# Side-chain swaps in a nanobody against a Rieske domain-containing protein

Target, a Rieske domain-containing protein: MAQWVRLCGVGEAPAVGKVMESEAGGVEICLANVNGELSAIDNVCPHRQGPMGQGWLEGEAVVCPWHSWTFSLKTGLSEYPVHERVDVFAVRVEGEDVMVNLEPEPRGAGLNLSGGDGTRG

Starting nanobody: EVQLVESGGGLVQPGGSLRLSCAASGFTLSDYYDSWVRQAPGKGLEWIGRIDTDGKLKYNPSLKSLVTISRDNSKNTLYLQMNSLRAEDTATYYCATEESDVSMGGEQYWGQGTTVTVSS

This is the structural model for those sequences.
Amino acid sequence: MAQWVRLCGVGEAPAVGKVMESEAGGVEICLANVNGELSAIDNVCPHRQGPMGQGWLEGEAVVCPWHSWTFSLKTGLSEYPVHERVDVFAVRVEGEDVMVNLEPEPRGAGLNLSGGDGTRG
Amino acid sequence: EVQLVESGGGLVQPGGSLRLSCAASGFTLSDYYDSWVRQAPGKGLEWIGRIDTDGKLKYNPSLKSLVTISRDNSKNTLYLQMNSLRAEDTATYYCATEESDVSMGGEQYWGQGTTVTVSS
């Protein structure tokens, strides 16, 4: 079930190219601003529970500051190392508030396995 | 036996330089992704940088101007050169190796650490 709650004020959101730690409803959230678009993922890195919102952006991914594990803001899937993931939360702006849906976004069909038959680029 | 041993830590004055070494045995460093990570007293871990199997370097952006990572494959040794040291660089410094794919068992190997103290 969708569970939309207030995460922060628009003026408290991260600047373009930045991430921050946030929390709503007992859920720790990494809030990111990529080219003016806000995104949210789980703040707790699966490596050693490092704080994702204390990290930085590389393209559309967040790098955990403790050991550089890197996760896509769109999918939650790791770019480094492979085969990890974090939850992704929907974000929207309502007036002066940044709202987050605490029910994580549904995962896609799983991993892309295109590299198994010699078609890799 | 697989082992990583850091050395070169110690007491250094602010503004000083230090080179840390991480000697590997039982495996070849250049077959893995090799990182330096530090932990200041009472703080979480801080990734410093990584050298991959092809020798490509990647650094924590906040530390990039202060450190240089290199690997001497003939000695199977990873190095961390640190310059212009400040009190906030006081930490235990670890080398760590890992495969880039955690489905094969996750965490790889960590050394025991070498302690650097920057104090006047």

The site on the target combined strand residues, including W56, E58, S68, W69 and Y80, with the loop segments H47–R48, P65–H67 and P81–E84. The nanobody's framework lay against target W56 and P65–S68, while its third complementarity-determining region (CDR3) ran along target Y80–H83.

Residues are numbered sequentially along each chain, without an antibody scheme. All structures and binding changes described here were predicted by computation, and none was observed experimentally.

## 1. E98K

The starting design served as the first lead. Its CDR3 residue E98, swapped here for lysine, had rested on target Y80 and hydrogen-bonded to it. E98K, applied to this binder, yielded a far looser predicted binder. No reliable pose emerged, possibly because lysine reversed the charge and could not accept a hydrogen bond.

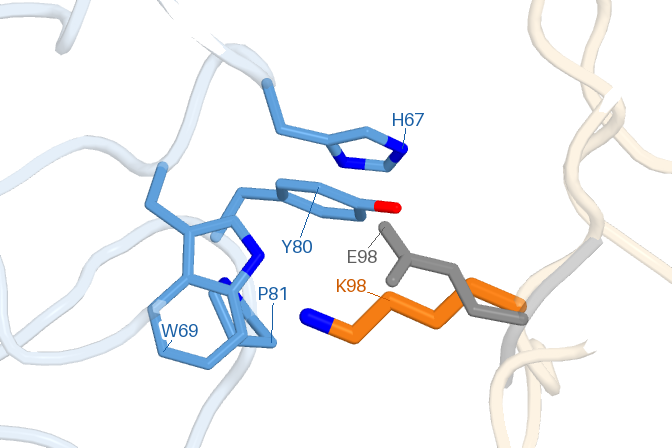
E98K laid onto the earlier pose, with the old side chain gray, the new one orange and target H67, W69, Y80 and P81 blue. Throughout, dashed lines are the polar contacts of just the one model drawn; the text follows the consensus of the predictions, so the two can differ.

## 2. D101V and S103L

In CDR3, D101 had touched target V82 and hydrogen-bonded to target H83, which binder S103 also contacted. All told, the D101V and S103L variant was predicted to bind far more weakly. It could not be placed with confidence. Losing the aspartate's hydrogen bond was a plausible cause, although the swaps were not separated here.

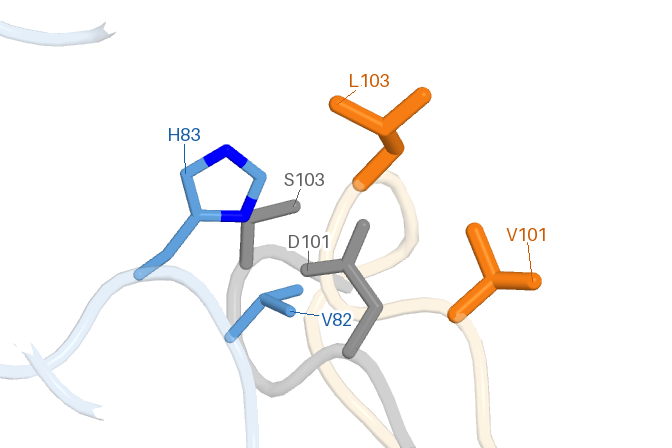
D101V and S103L laid onto the earlier pose, beside target V82 and H83.

## 3. K58N and E107H

Binder K58, in CDR2, had formed a salt bridge with target E58, while E107 in CDR3 only grazed target R48. With K58N and E107H, predicted binding moved sharply downward. The model settled on no dependable pose. Neutral asparagine cannot form a salt bridge, which may have mattered, but the histidine could also have contributed.

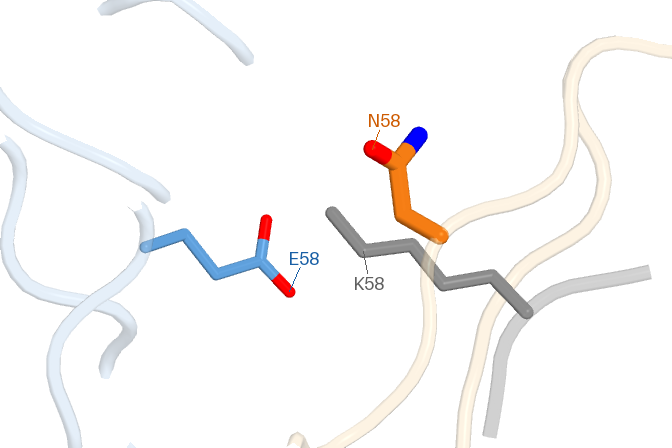
Binder K58N beside target E58.

## 4. S35R

S35, in CDR1, had made no lasting contact with the target. Swapping it for arginine yielded a much looser binder in the model. With no trustworthy pose, contacts could not explain this, though a long, charged side chain may have been hard to accommodate.

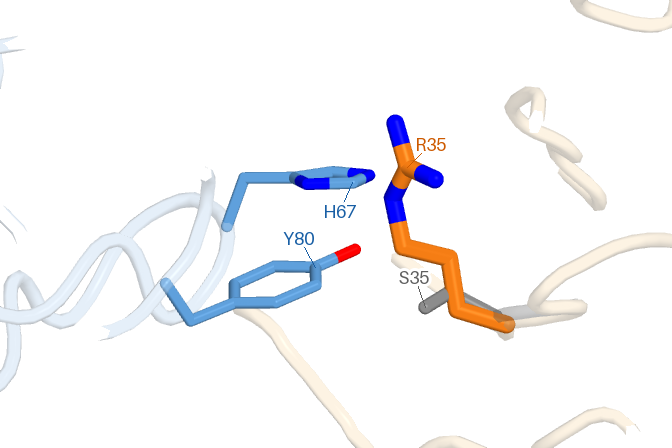
S35R laid onto the earlier pose, near target H67 and Y80.

## 5. Y33F and V102L

Y33, in CDR1, had leaned on target Y80. V102, in CDR3, had touched target W69, P81 and H83 and shared a backbone hydrogen bond with target V82. Overall, the Y33F and V102L variant was expected to bind far more weakly. Its placement was uncertain, leaving unexplained why two conservative swaps, removing a hydroxyl and adding a carbon, cost so much.

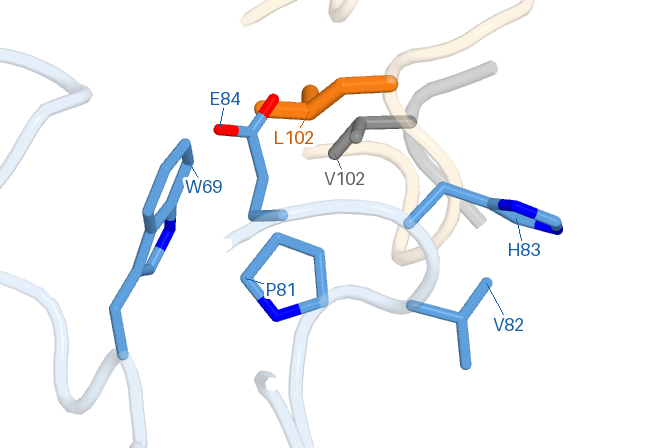
V102L among target W69, P81, V82, H83 and E84.

## 6. Y33S and S35L

Both swaps fell in CDR1, where Y33 had met target Y80 and S35 had no regular partner. With Y33S and S35L, predicted binding moved in neither direction appreciably, and the starting design remained the current lead. Binder S33 still reached target Y80, and L35 gained no stable contact. The ring at position 33 thus seemed dispensable, at least alongside leucine at 35.

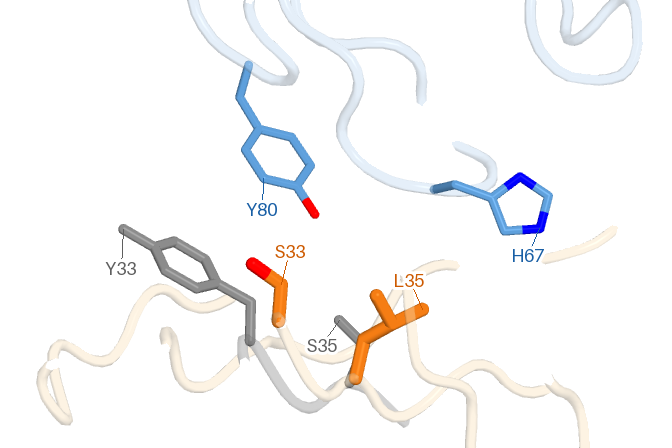
Y33S and S35L near target H67 and Y80.

## 7. S100Y and V102W

In CDR3, S100 had lain against target Y80, and V102 against target W69, P81 and H83. Both hydrogen-bonded through their backbones to target V82. S100Y and V102W together yielded a tighter predicted binder, which became the current lead.

Both backbone bonds survived. Y100 touched target V82 as well as Y80, while W102 kept target W69 and P81 but lost H83. Binder Q108 also came to rest on target H47. Larger aromatic side chains probably covered this partly nonpolar surface better, though neither swap could be credited alone.

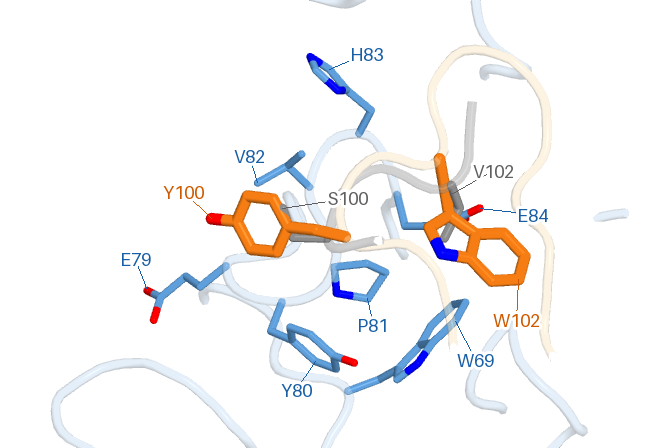
S100Y and V102W against target W69 and E79–E84.

## 8. W102V and Q108E

Binder W102 had contacted target W69 and P81. Q108, further along CDR3, had rested on target H47 and hydrogen-bonded to both H47 and R48. All told, the W102V and Q108E variant was predicted to bind more strongly. It became the current lead, carrying S100Y and Q108E.

E108 kept the contacts with target H47 and formed a salt bridge with target R48. The restored V102 touched target W69, P81 and E84, and binder D101 settled against target H83. The new charge pair was a likely source of the gain, but was not tested alone.

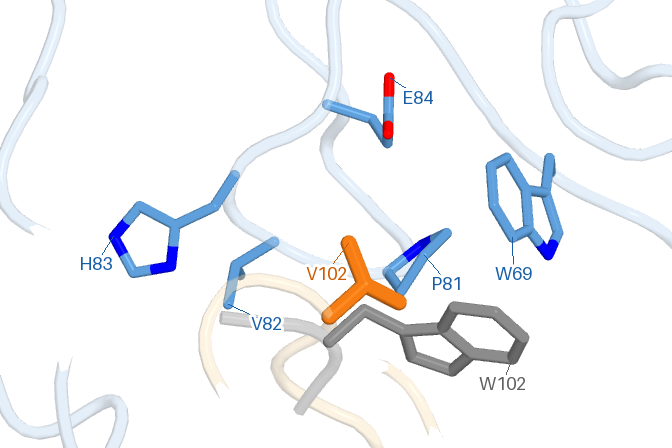
W102V among target W69, P81, V82, H83 and E84.

## 9. S103L

S103, in CDR3, had sat against target H83. With S103L, computed binding stayed roughly level, and the swap was not kept. Leucine retained that contact, and binder V102 now also reached target H83. This tolerance suggested that D101V was the costlier swap in variant 2, although the background differed.

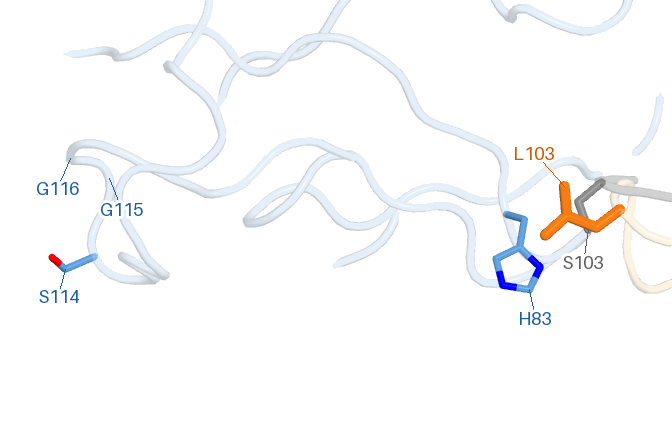
S103L with target H83, S114, G115 and G116.

## 10. V102Y

Binder V102 had touched target W69, P81 and E84, with its backbone bonded to target V82. V102Y yielded a tighter binder in the model and was carried into the current lead. Tyrosine kept the same partners, while binder D101 stopped packing against target H83. No new partner explained the gain, but a flat ring may have fitted the target's tryptophan and proline better than valine did.

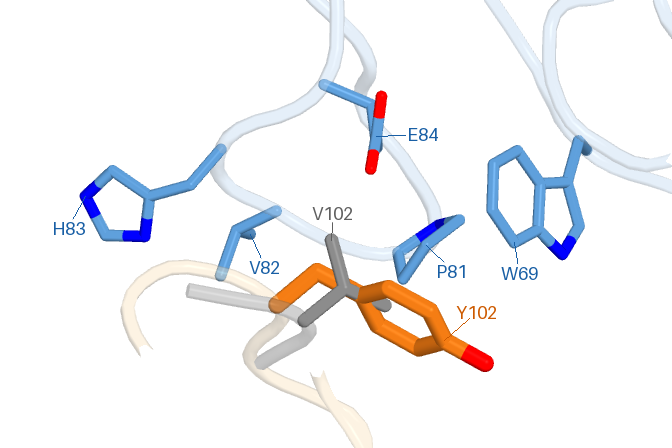
V102Y among target W69, P81, V82, H83 and E84.

## 11. Y100P

Binder Y100 had lain across target Y80 and V82, with a backbone hydrogen bond to the latter. On balance, the Y100P variant was predicted to bind far more weakly and was set aside. P100 held no persistent contact. Binder E98 lost its hydrogen bond to target W69 and its packing against target Y80, and Y102 lost its backbone bond to target V82. Proline lacks an amide hydrogen and restricts the backbone, so it probably disturbed the loop besides removing the aromatic ring.

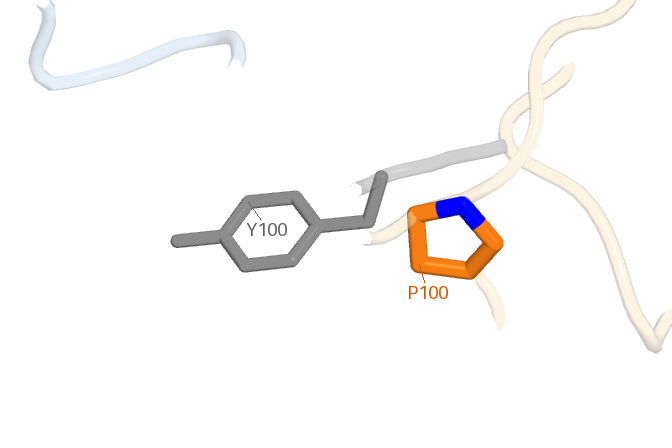
Y100P with the old binder laid onto the new pose and no target residue near enough to draw.

## 12. D52H and Y100P

D52, in CDR2, had no consistent target partner, whereas Y100 had engaged target Y80 and V82. With D52H and Y100P, predicted binding fell steeply from that of the current lead. Neither new residue made lasting contact. Binder E98 no longer rested on target Y80, and D101 lost its hold on target V82 and H83. Proline alone had done similar harm, leaving the histidine's effect unclear.

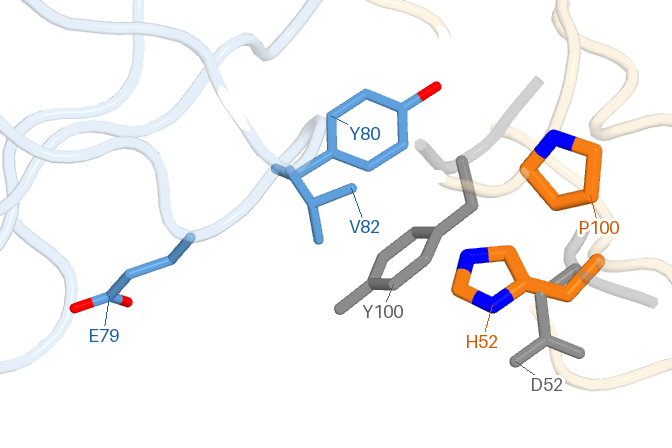
Y100P and D52H with target E79, Y80 and V82.

## 13. E98D and Y100P

In the current lead, E98 hydrogen-bonded to target H67, W69 and Y80 and pressed against H67 and Y80, while binder Y100 covered target Y80 and V82. E98D and Y100P yielded a looser predicted binder, which was not kept.

The shorter D98 retained only the bond to target Y80, and P100 only the backbone bond to target V82. Binder W47 gained a hydrogen bond to target S68. Reduced reach and lost packing plausibly caused the decline, though why it was milder than with proline alone remained uncertain.

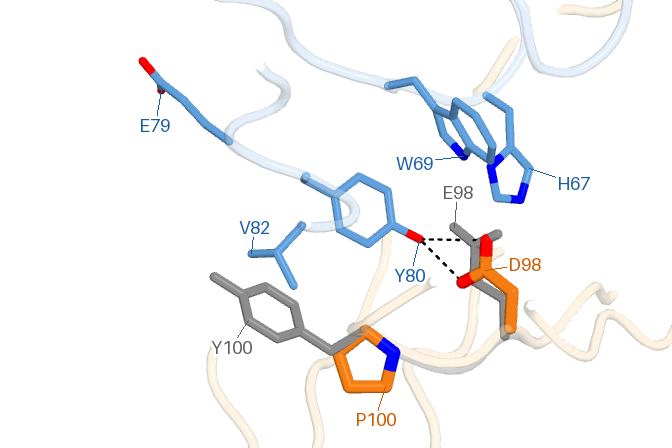
E98D and Y100P with target H67, W69, E79, Y80 and V82.

## 14. K58R and S103I

Binder K58 had paired with target E58, and S103 had touched target H83. All told, the K58R and S103I variant was computed to bind far more weakly than the current lead. R58 preserved the salt bridge, while I103 left target H83 and only brushed target E84. Isoleucine branches nearer the backbone than the tolerated leucine and may have fitted poorly, but arginine's bulk could also have been responsible.

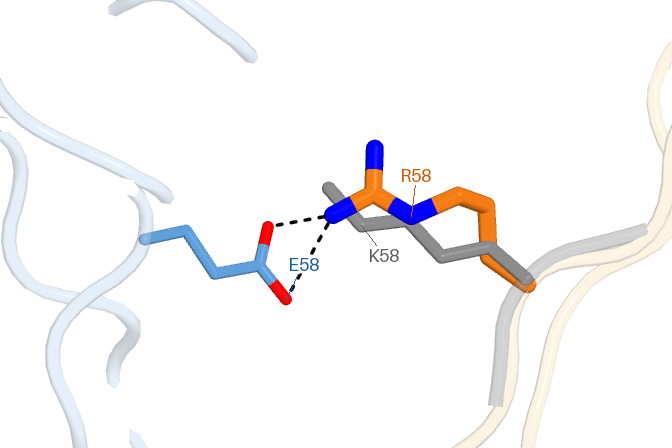
Binder K58R beside target E58.

## 15. R50L and K58S

In CDR2, R50 had hydrogen-bonded to target S68 and leaned on target Y80, while K58 bridged to target E58. With R50L and K58S, predicted binding turned sharply downward, and the current lead stood. No credible pose was found. Removing both positive side chains probably cost CDR2 its polar anchors, though their shares could not be separated.

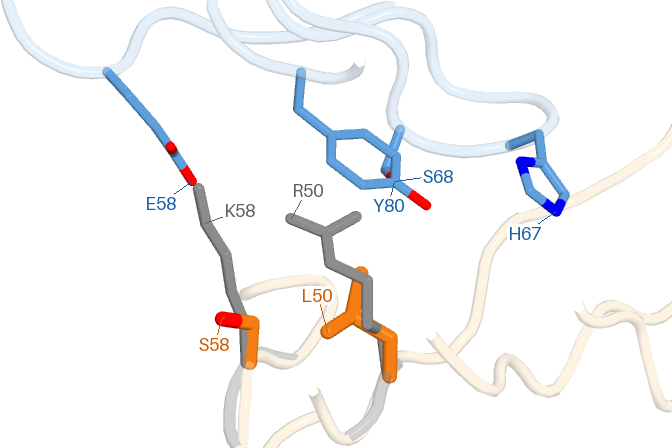
R50L and K58S laid onto the earlier pose, with target E58, H67, S68 and Y80.

## The final design and the target's preferences

The best design was variant 10, carrying S100Y, V102Y and Q108E. It was predicted to bind far better than the start, with a confidently modelled interface.

Final nanobody: EVQLVESGGGLVQPGGSLRLSCAASGFTLSDYYDSWVRQAPGKGLEWIGRIDTDGKLKYNPSLKSLVTISRDNSKNTLYLQMNSLRAEDTATYYCATEEYDYSMGGEEYWGQGTTVTVSS

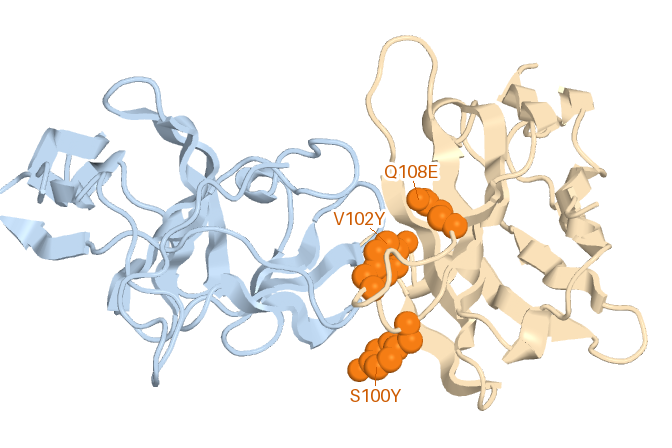
The final complex, with the target pale blue, the binder pale orange and side chains that differ from the start as orange spheres.

The predictions favored a CDR3 bonded through its backbone to target V82, with tyrosines at binder positions 100 and 102 covering target W69 and Y80–V82. They also favored acidic side chains: E98 reaching target H67, W69 and Y80, D101 bonding to target H83, and E108 pairing with target R48. Support for the last two came only from paired swaps, as did support for keeping binder R50 and K58 opposite target S68 and E58. Framework residues L45, W47, N60, P61 and W110 supplied further packing, chiefly on target W56, W66 and H67, but were never varied.

Serine at binder position 33 with leucine at 35 was tolerated, as was leucine at 103. The predictions disfavored lysine at 98, arginine at 35 and proline at 100, and warned against assuming that conservative swaps near this interface are harmless.